Interviewer: What is the target?

Designer: A bacterial dUTP diphosphatase, an enzyme that hydrolyses dUTP. The site is a patch of strands and neighbouring loops, with aromatic and aliphatic side chains flanked by polar ones.

Interviewer: The target's sequence is: MKIRIKYFNKDLPKITKIEKGDWIDLRAAKTMELKKDEFTLIPLGIGMELPNNFEAHVVPRSSTFKNYGIIQTNSMGVVDESYKGDNDQWFFPAYALRDSKIEFGERICQFRIMEKMPKIEFIEVDQLGNEDRGGHGSTGTK

The starting design, a 67-residue minibinder, is: NRQLPLLIMRAYIKKNRPEFLAMPDDERTSRFRGLAQWLKNTGAPEEDVERIGKMTPEEQKAYIRSL

Structure prediction before any mutation:
């Protein structure tokens, strides 16, 4: 799968897919001084043309809160296939719980792409009819 | 509260007004597209999302100055 990517800042380190894991790190495209209790949009310096029926999910790294004292204000960023214009830059919407600083190029969040959910139909049942989790070693209810 | 994301966005723009007015038109448009995406993801009214995301450079500057 090939994905066209635009860099809004030529000095930003290029993104490469790591062979391990499903998530790709994204970097702050600007040095930011963050003040406690402030909202800000942190530019990520990239835009993408996602394939049809795909979307991207953006979440913090496990270290983001520890390192920067920020939380993501939209819970998870969803970038759909329509967000593919030359001005459709990705941002990380942050709320700062303490004063902190982010330097240009530091890894502050991560993303993966996923195919959109298939059409599904729920069929209601009274019982699922399976053994409790794991099968072996499960005790079940008496 | 569908209005809370709009209040947050306005406060953010207002606090950073000199930076927003000084940046190039394409950079400001990029910021407004990002704000519109955030408004959508946080449940702001659809008409407001569309308005913010589709402002021309002239409309963006007028909006910023009105805050």
């Amino acid at each position: 799968m090939k994905i066209r990517i635009k860099y809004f800042n030529k000095d930003l380190p290029k993104i490469t897919k790591i062979e391990k894991g499903d998530w790709i790190d994204l970097r702050a495209a600007k040095t930011m001084e963050l003040k406690k209790d402030e909202f800000t949009l942190i530019p990520l310096g990239i835009g993408m043309e996602l394939p049809n029926n795909f979307e991207a999910h953006v979440v913090p790294r496990s270290s983001t809160f520890k390192n920067y004292g920020i939380i993501q204000t939209n819970s998870m960023g969803v970038v759909d296939e329509s967000y593919k214009g030359d001005n459709d830059q990705w941002f990380f919407p942050a709320y700062a719980l303490r004063d902190s600083k982010i330097e240009f190029g530091e890894r502050i969040c991560q993303f993966r792409i996923m195919e959109k959910m298939p059409k599904i139909e729920f069929i209601e049942v009274d019982q699922l009819g399976n053994e409790d989790r794991g099968g072996h070693g499960s005790t079940g209810t008496k | 509260n569908r209005q809370l994301p709009l209040l947050i966005m306005r406060a953010y723009i207002k606090k950073n007004r000199p930076e927003f007015l000084a940046m190039p038109d394409d950079e400001r448009t990029s910021r407004f597209r990002g704000l519109a995406q955030w408004l959508k993801n946080t449940g702001a009214p659809e008409e407001d999302v569309e308005r913010i995301g589709k402002m021309t450079p002239e409309e963006q500057k007028a909006y910023i100055r009105s805050l």

How do they meet?

Designer: The binder's first helix lies against the target's Glu38 to Leu41. Its second runs across the target's Phe39, Leu41, Phe91 and Pro93 and reaches loops carrying Asn74, Tyr83 and Asn87. All structures and outcomes here come from computation, not measurement. Each round is compared with the baseline, the best design so far.

Interviewer: The first round changes the binder's Gly34 to Met. What surrounds the glycine?

Designer: It sits in the second helix, just grazing the target's Leu41, Tyr83 and Phe91. The mutation is predicted to be very harmful. Methionine does pack against Leu41 and Phe91, but nearby binder residues change partners, which suggests that its bulk displaces the helix.

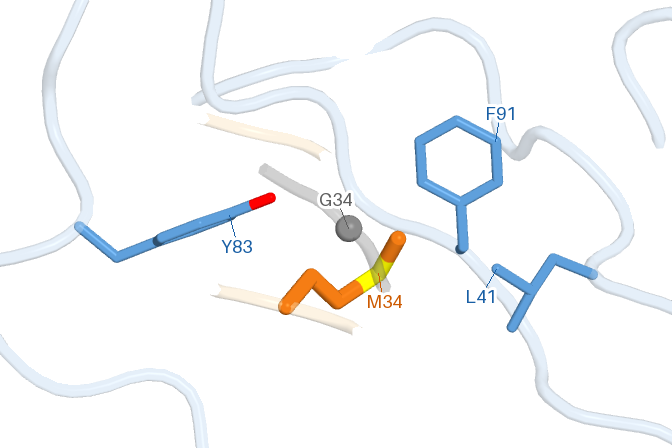
Gly34 to Met near the target's Leu41, Tyr83 and Phe91, with the old residue gray, the new one orange and target residues blue. In every panel, a dashed line is a polar contact in that particular model; the text follows the consensus of the predictions, so the two can differ.

Interviewer: What about Pro24 to Ser?

Designer: This binder loop residue has no lasting contact with the target, and the change is predicted to be harmless. Serine makes none either, which probably explains the indifference. Proline stays in the baseline.

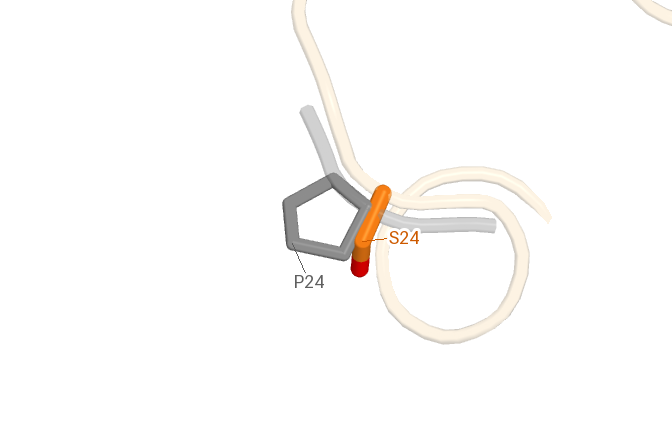
Pro24 to Ser, with no target residue near enough to draw.

Interviewer: And Ser30 to Leu together with Trp38 to Tyr?

Designer: Both are in the binder's second helix. Ser30 hydrogen-bonds to the target's Gln89, while Trp38 packs against its Phe39, Asn74 and Pro93 and hydrogen-bonds to Thr73. The pair is predicted to be strongly harmful. Leucine rests against the target's Phe8 and Asn87, and tyrosine keeps only Phe39 and Pro93. Both hydrogen bonds disappear, so either mutation could be responsible.

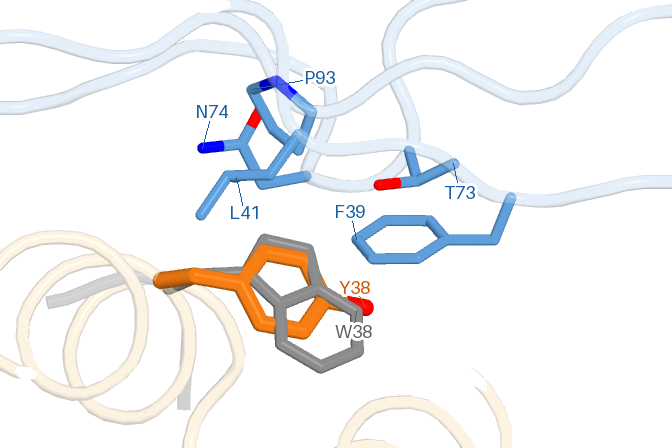
Trp38 to Tyr among the target's Phe39, Leu41, Thr73, Asn74 and Pro93.

Interviewer: How does Leu6 to Val fare?

Designer: Leu6, in the binder's first helix, makes no steady target contact. The prediction is neutral. Valine also stays clear of the target, so the interface probably doesn't register the smaller side chain.

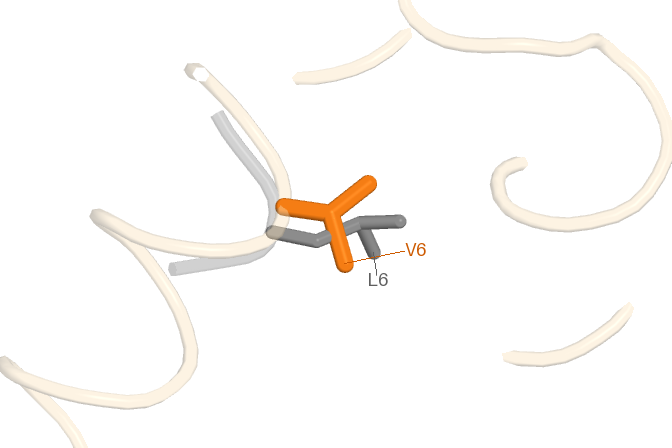
Leu6 to Val, with no target residue within drawing range.

Interviewer: Next is Thr42 to Asn.

Designer: The binder's Thr42, in the second helix, leans on the target's Asn74. This is predicted to make no real difference. Asparagine only brushes the target's Thr73 and Asn74, and the binder's Trp38 loses its Asn74 contact, so that packing seems to matter little. Threonine remains.

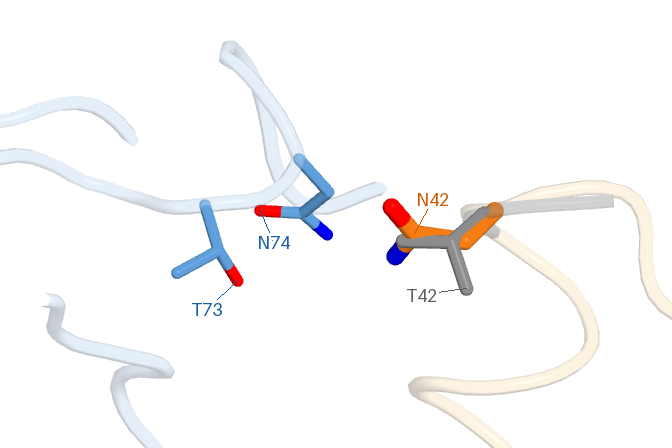
Thr42 to Asn beside the target's Thr73 and Asn74.

Interviewer: What happens with Tyr12 to Ile?

Designer: From the binder's first helix, Tyr12 covers the target's Phe39, Thr40 and Leu41. Replacing it is predicted to be harmful. Isoleucine reaches only Phe39. It is hydrophobic, but apparently too short to cover the strand as a broad ring does.

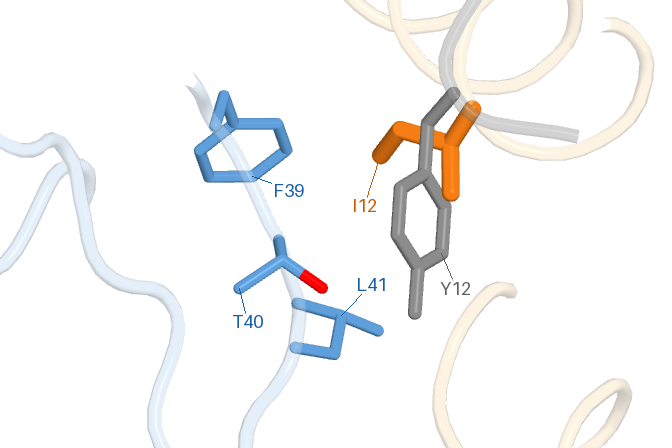
Tyr12 to Ile against the target's Phe39, Thr40 and Leu41.

Interviewer: And Gly34 to Ser?

Designer: This is again the binder glycine that skims the target's Leu41, Tyr83 and Phe91. Serine is predicted to be severely harmful, and the model finds no reliable placement for the binder, leaving no contacts to interpret. Since small polar and large nonpolar replacements both do badly, I infer there is little room for a side chain.

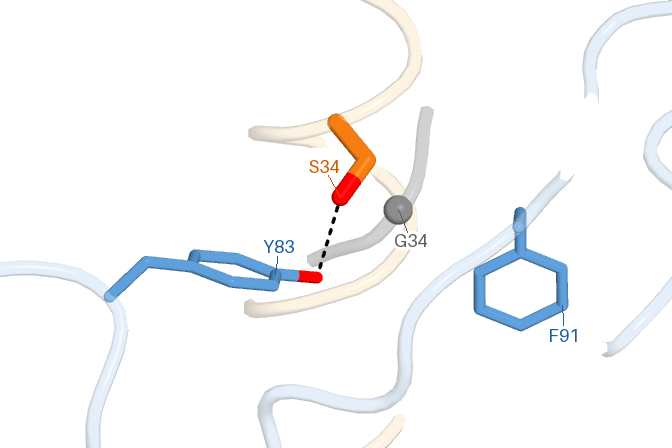
Gly34 to Ser near the target's Tyr83 and Phe91.

Interviewer: What about its neighbour, Arg33 to Asn?

Designer: The binder's Arg33 lies against the target's Tyr83 and Asn87 and forms a salt bridge with Asp88. The swap is predicted to be helpful, and Asn33 enters the baseline. It hydrogen-bonds to Asp88 and the backbone of Asn87. A short amide may fit this loop more precisely than a long, flexible arginine, even without the charge.

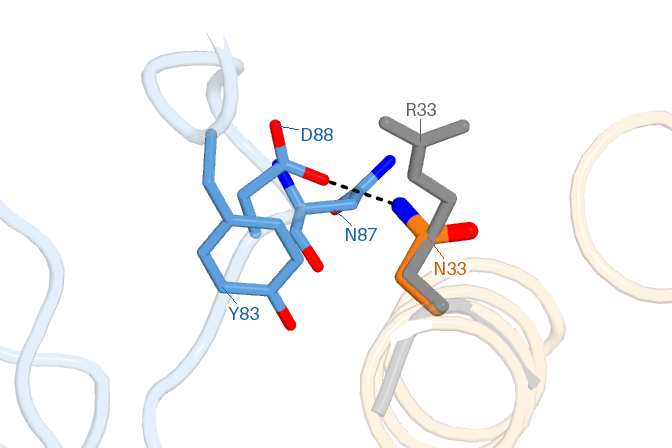
Arg33 to Asn beside the target's Tyr83, Asn87 and Asp88.

Interviewer: Then comes Asp26 to Glu.

Designer: Asp26, early in the binder's second helix, hardly reaches the target's Asn87. Lengthening it is predicted to be harmless. Glutamate has the same charge and the same glancing contact, so there is presumably little to gain. Aspartate is kept.

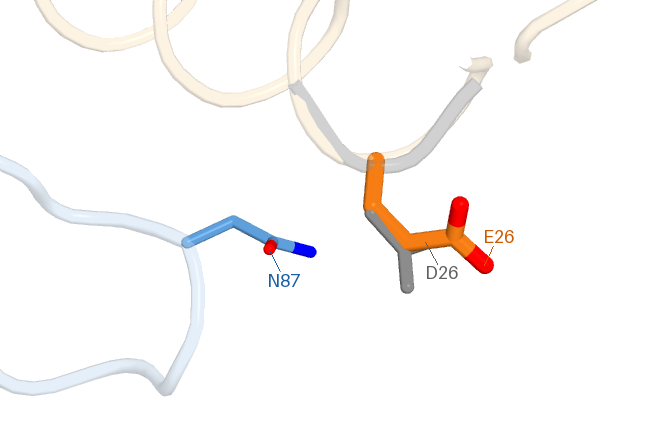
Asp26 to Glu near the target's Asn87.

Interviewer: How about Trp38 to Phe with Asn41 to Ile?

Designer: The binder's Trp38 has its packing and its bond to the target's Thr73. Asn41, a helical turn along, hydrogen-bonds to the target's Asn74 and Val78 backbone. Together the mutations are predicted to be harmful. Phenylalanine keeps Phe39 and Pro93, and isoleucine packs against the target's Asn74, Gly77 and Val78. Neither side chain can hydrogen-bond, and the binder's Gln37 also loses its bond to Val78. Those polar links probably matter, though I can't divide the cost between the mutations.

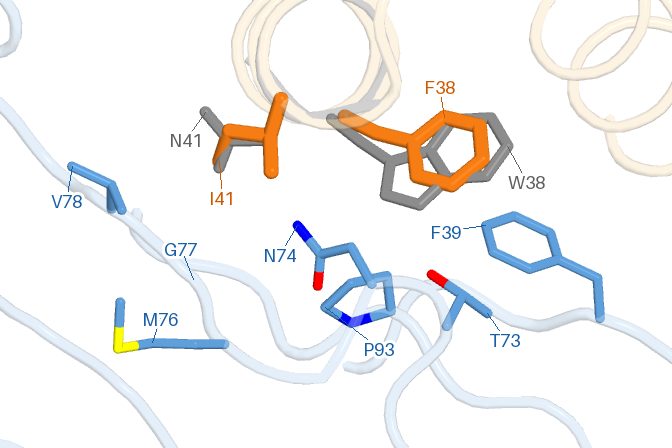
Trp38 to Phe and Asn41 to Ile, with target residues including Phe39, Thr73, Asn74, Val78 and Pro93.

Interviewer: And Arg31 to Tyr?

Designer: Arg31, in the binder's second helix, packs against the target's Phe91 but sits near its Lys30, another positive charge. Tyrosine is predicted to be helpful and is carried forward. It keeps the Phe91 contact without the charge. Ring-on-ring packing and relief from repulsion could both contribute, although the binder's Asn41 loses its bond to the target's Asn74.

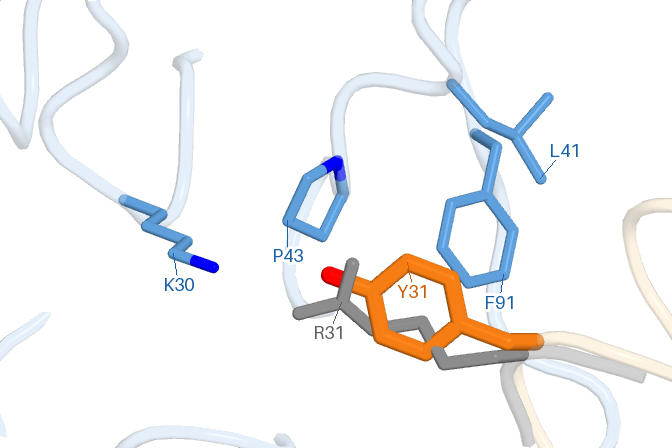
Arg31 to Tyr near the target's Lys30, Leu41, Pro43 and Phe91.

Interviewer: What about Tyr12 to Arg plus Trp38 to Arg?

Designer: These two binder rings share the target's Phe39, with Tyr12 also on Thr40 and Leu41, and Trp38 on Pro93 and the Thr73 loop. The predicted effect is very harmful. Arg12 forms a salt bridge with the target's Glu38 and bonds to Thr40, while the binder's Lys15 loses its own bridge to Glu38. Arg38 still reaches Phe39, Pro93 and Thr73. Flexible, charged chains are probably poor substitutes for rings on this largely nonpolar surface, but their separate effects are unknown.

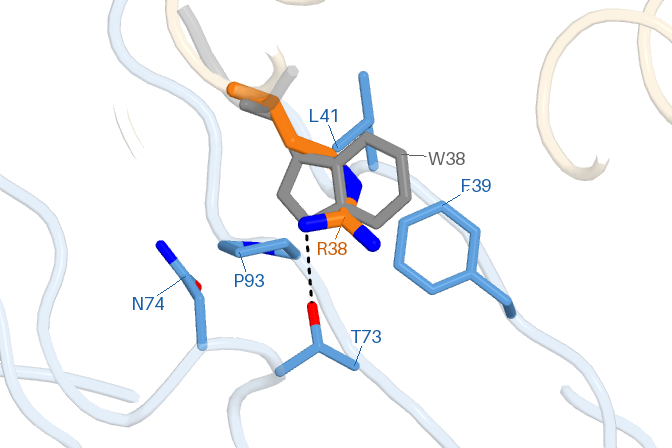
Trp38 to Arg among the target's Phe39, Leu41, Thr73, Asn74 and Pro93.

Interviewer: Next, Asn33 to Glu.

Designer: In this baseline, the binder's Asn33 touches the target's Tyr83 and bonds to Asp88 and the Asn87 backbone. Glutamate is predicted to be harmful. It packs against Asn87 but loses both hydrogen bonds and brings a negative charge near Asp88, a likely source of repulsion. The binder's Gly34 also loses a backbone hydrogen bond to Tyr83.

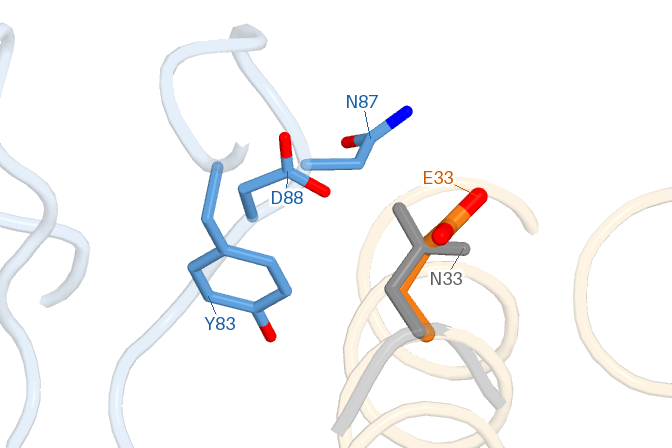
Asn33 to Glu beside the target's Tyr83, Asn87 and Asp88.

Interviewer: What does Glu19 to Arg do?

Designer: Glu19, in the binder's first helix, forms a salt bridge with the target's Lys30. The reversal is predicted to be harmless, though it isn't adopted. Arginine puts like charges together, so the contacts don't readily explain this. Perhaps water screens the pair, which would also make repulsion a less certain explanation at binder position 31.

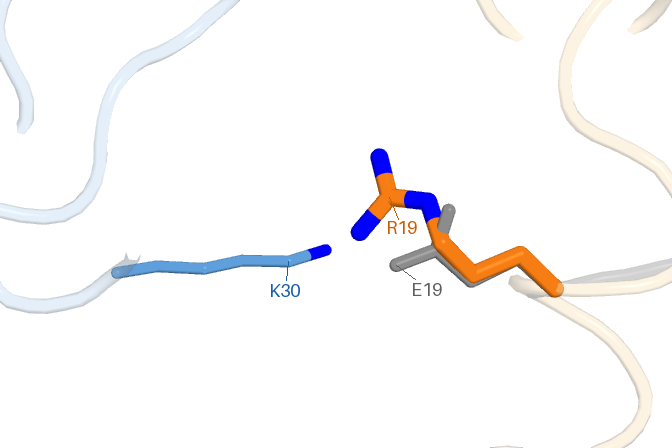
Glu19 to Arg near the target's Lys30.

Interviewer: And Gln37 to Leu with Asn41 to Gln?

Designer: The binder's Gln37 rests on the target's Tyr83, while Asn41 now only grazes the target's Asn74, Gly77 and Val78. This pair is predicted to be helpful, and both join the baseline. Leucine gives Tyr83 a nonpolar partner, and the longer glutamine hydrogen-bonds to Asn74 and the Val78 backbone. Either or both may outweigh the lost salt bridge between the binder's Lys40 and the target's Asp80.

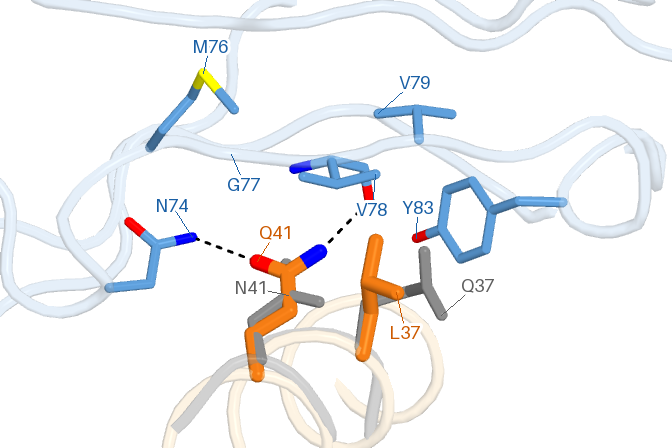
Gln37 to Leu and Asn41 to Gln, with target residues including Asn74, Gly77, Val78 and Tyr83.

Interviewer: What about Tyr31 to Phe?

Designer: The binder's Tyr31 packs against the target's Phe91. Removing its hydroxyl is predicted to leave things about the same. Phenylalanine contacts Phe91 and also the target's Pro43, suggesting that the ring is what counts. Tyrosine stays.

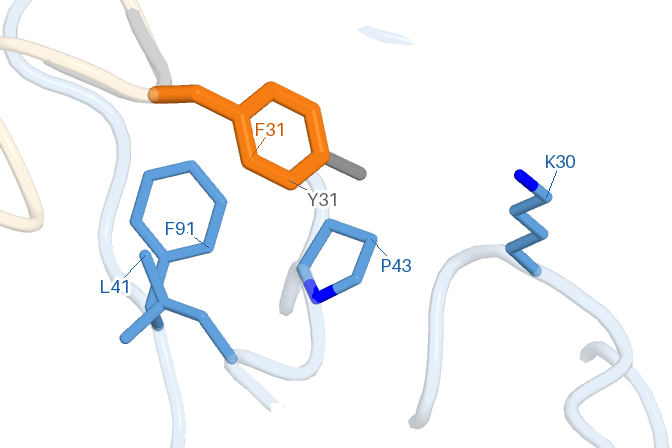
Tyr31 to Phe near the target's Lys30, Leu41, Pro43 and Phe91.

Interviewer: How do Tyr12 to Trp and Leu37 to Ala fare together?

Designer: The binder's Tyr12 spans the target's Phe39 to Leu41, and Leu37 lies on its Tyr83. The combination is predicted to be neutral, so the baseline stands. Tryptophan covers the same three residues and adds a hydrogen bond to the Phe39 backbone, while alanine scarcely reaches Tyr83. Both may be tolerated, or a gain may offset a loss.

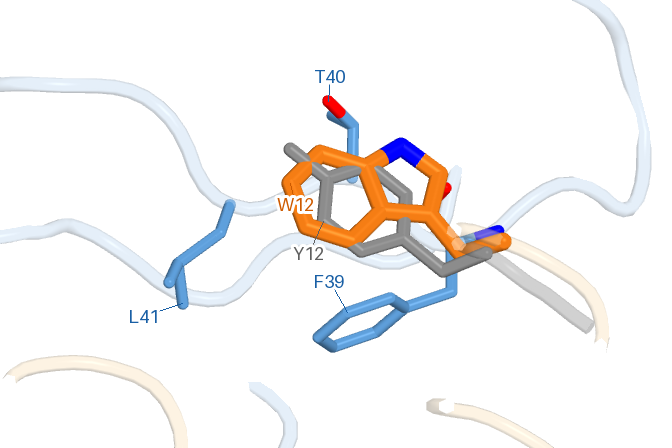
Tyr12 to Trp against the target's Phe39, Thr40 and Leu41.

Interviewer: And Thr29 to Asn with Trp38 to Thr?

Designer: In the binder's second helix, Thr29 touches the target's Asn87. Trp38 packs against the target's Phe39, Thr73, Asn74 and Pro93, with its hydrogen bond to Thr73. The prediction is strongly harmful. Asn29 makes only faint contact with Asn87, and Thr38 touches just the target's Leu41 and Pro93. The binder's Tyr12 and Leu35 also lose Leu41. I suspect the missing large ring reshuffles the packing, but this round doesn't isolate it.

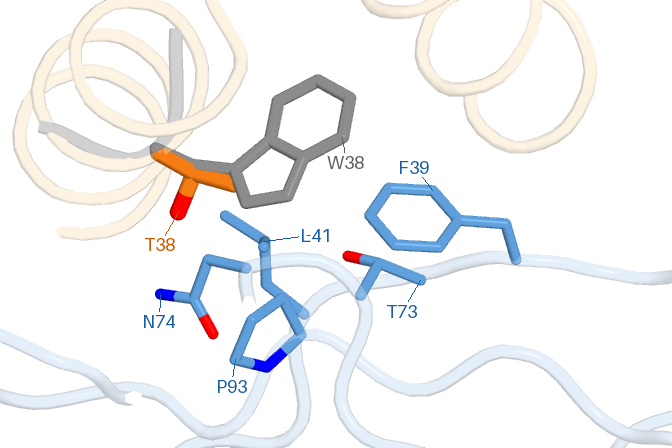
Trp38 to Thr among the target's Phe39, Leu41, Thr73, Asn74 and Pro93.

Interviewer: Which design comes out best overall?

Designer: The one carrying Arg31 to Tyr, Arg33 to Asn, Gln37 to Leu and Asn41 to Gln. It is predicted to be far better than the start, with a confidently modelled interface. Its sequence is: NRQLPLLIMRAYIKKNRPEFLAMPDDERTSYFNGLALWLKQTGAPEEDVERIGKMTPEEQKAYIRSL

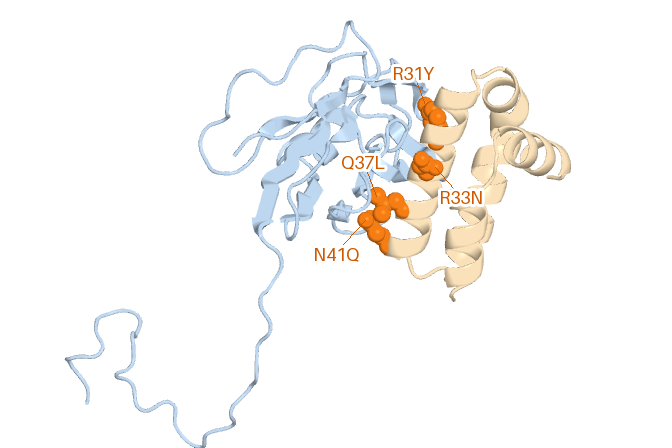
The final complex, with the target pale blue, the binder pale orange and side chains that differ from the start as orange spheres.

Interviewer: So what does this target want from a binder?

Designer: The predictions favor aromatic cover for its nonpolar strands: a large ring at binder position 12 over the target's Phe39 to Leu41, tyrosine or phenylalanine at 31 against Phe91, and tryptophan at 38, spanning Phe39 and Pro93 while bonding to Thr73. Every round replacing that tryptophan does worse, though always alongside another mutation.

They also favor glycine at binder position 34, where the helix comes close, and neutral amides toward the loops: asparagine at 33 for the target's Asn87 and Asp88, and glutamine at 41 for Asn74 and the Val78 backbone. The gain with that glutamine is shared with leucine at 37, against the target's Tyr83.

Binder positions 6, 19, 24, 26 and 42 tolerate the changes tried. The predictions argue against adding a side chain at 34, placing a negative charge at 33, or trading the rings at 12 and 38 for small or charged residues.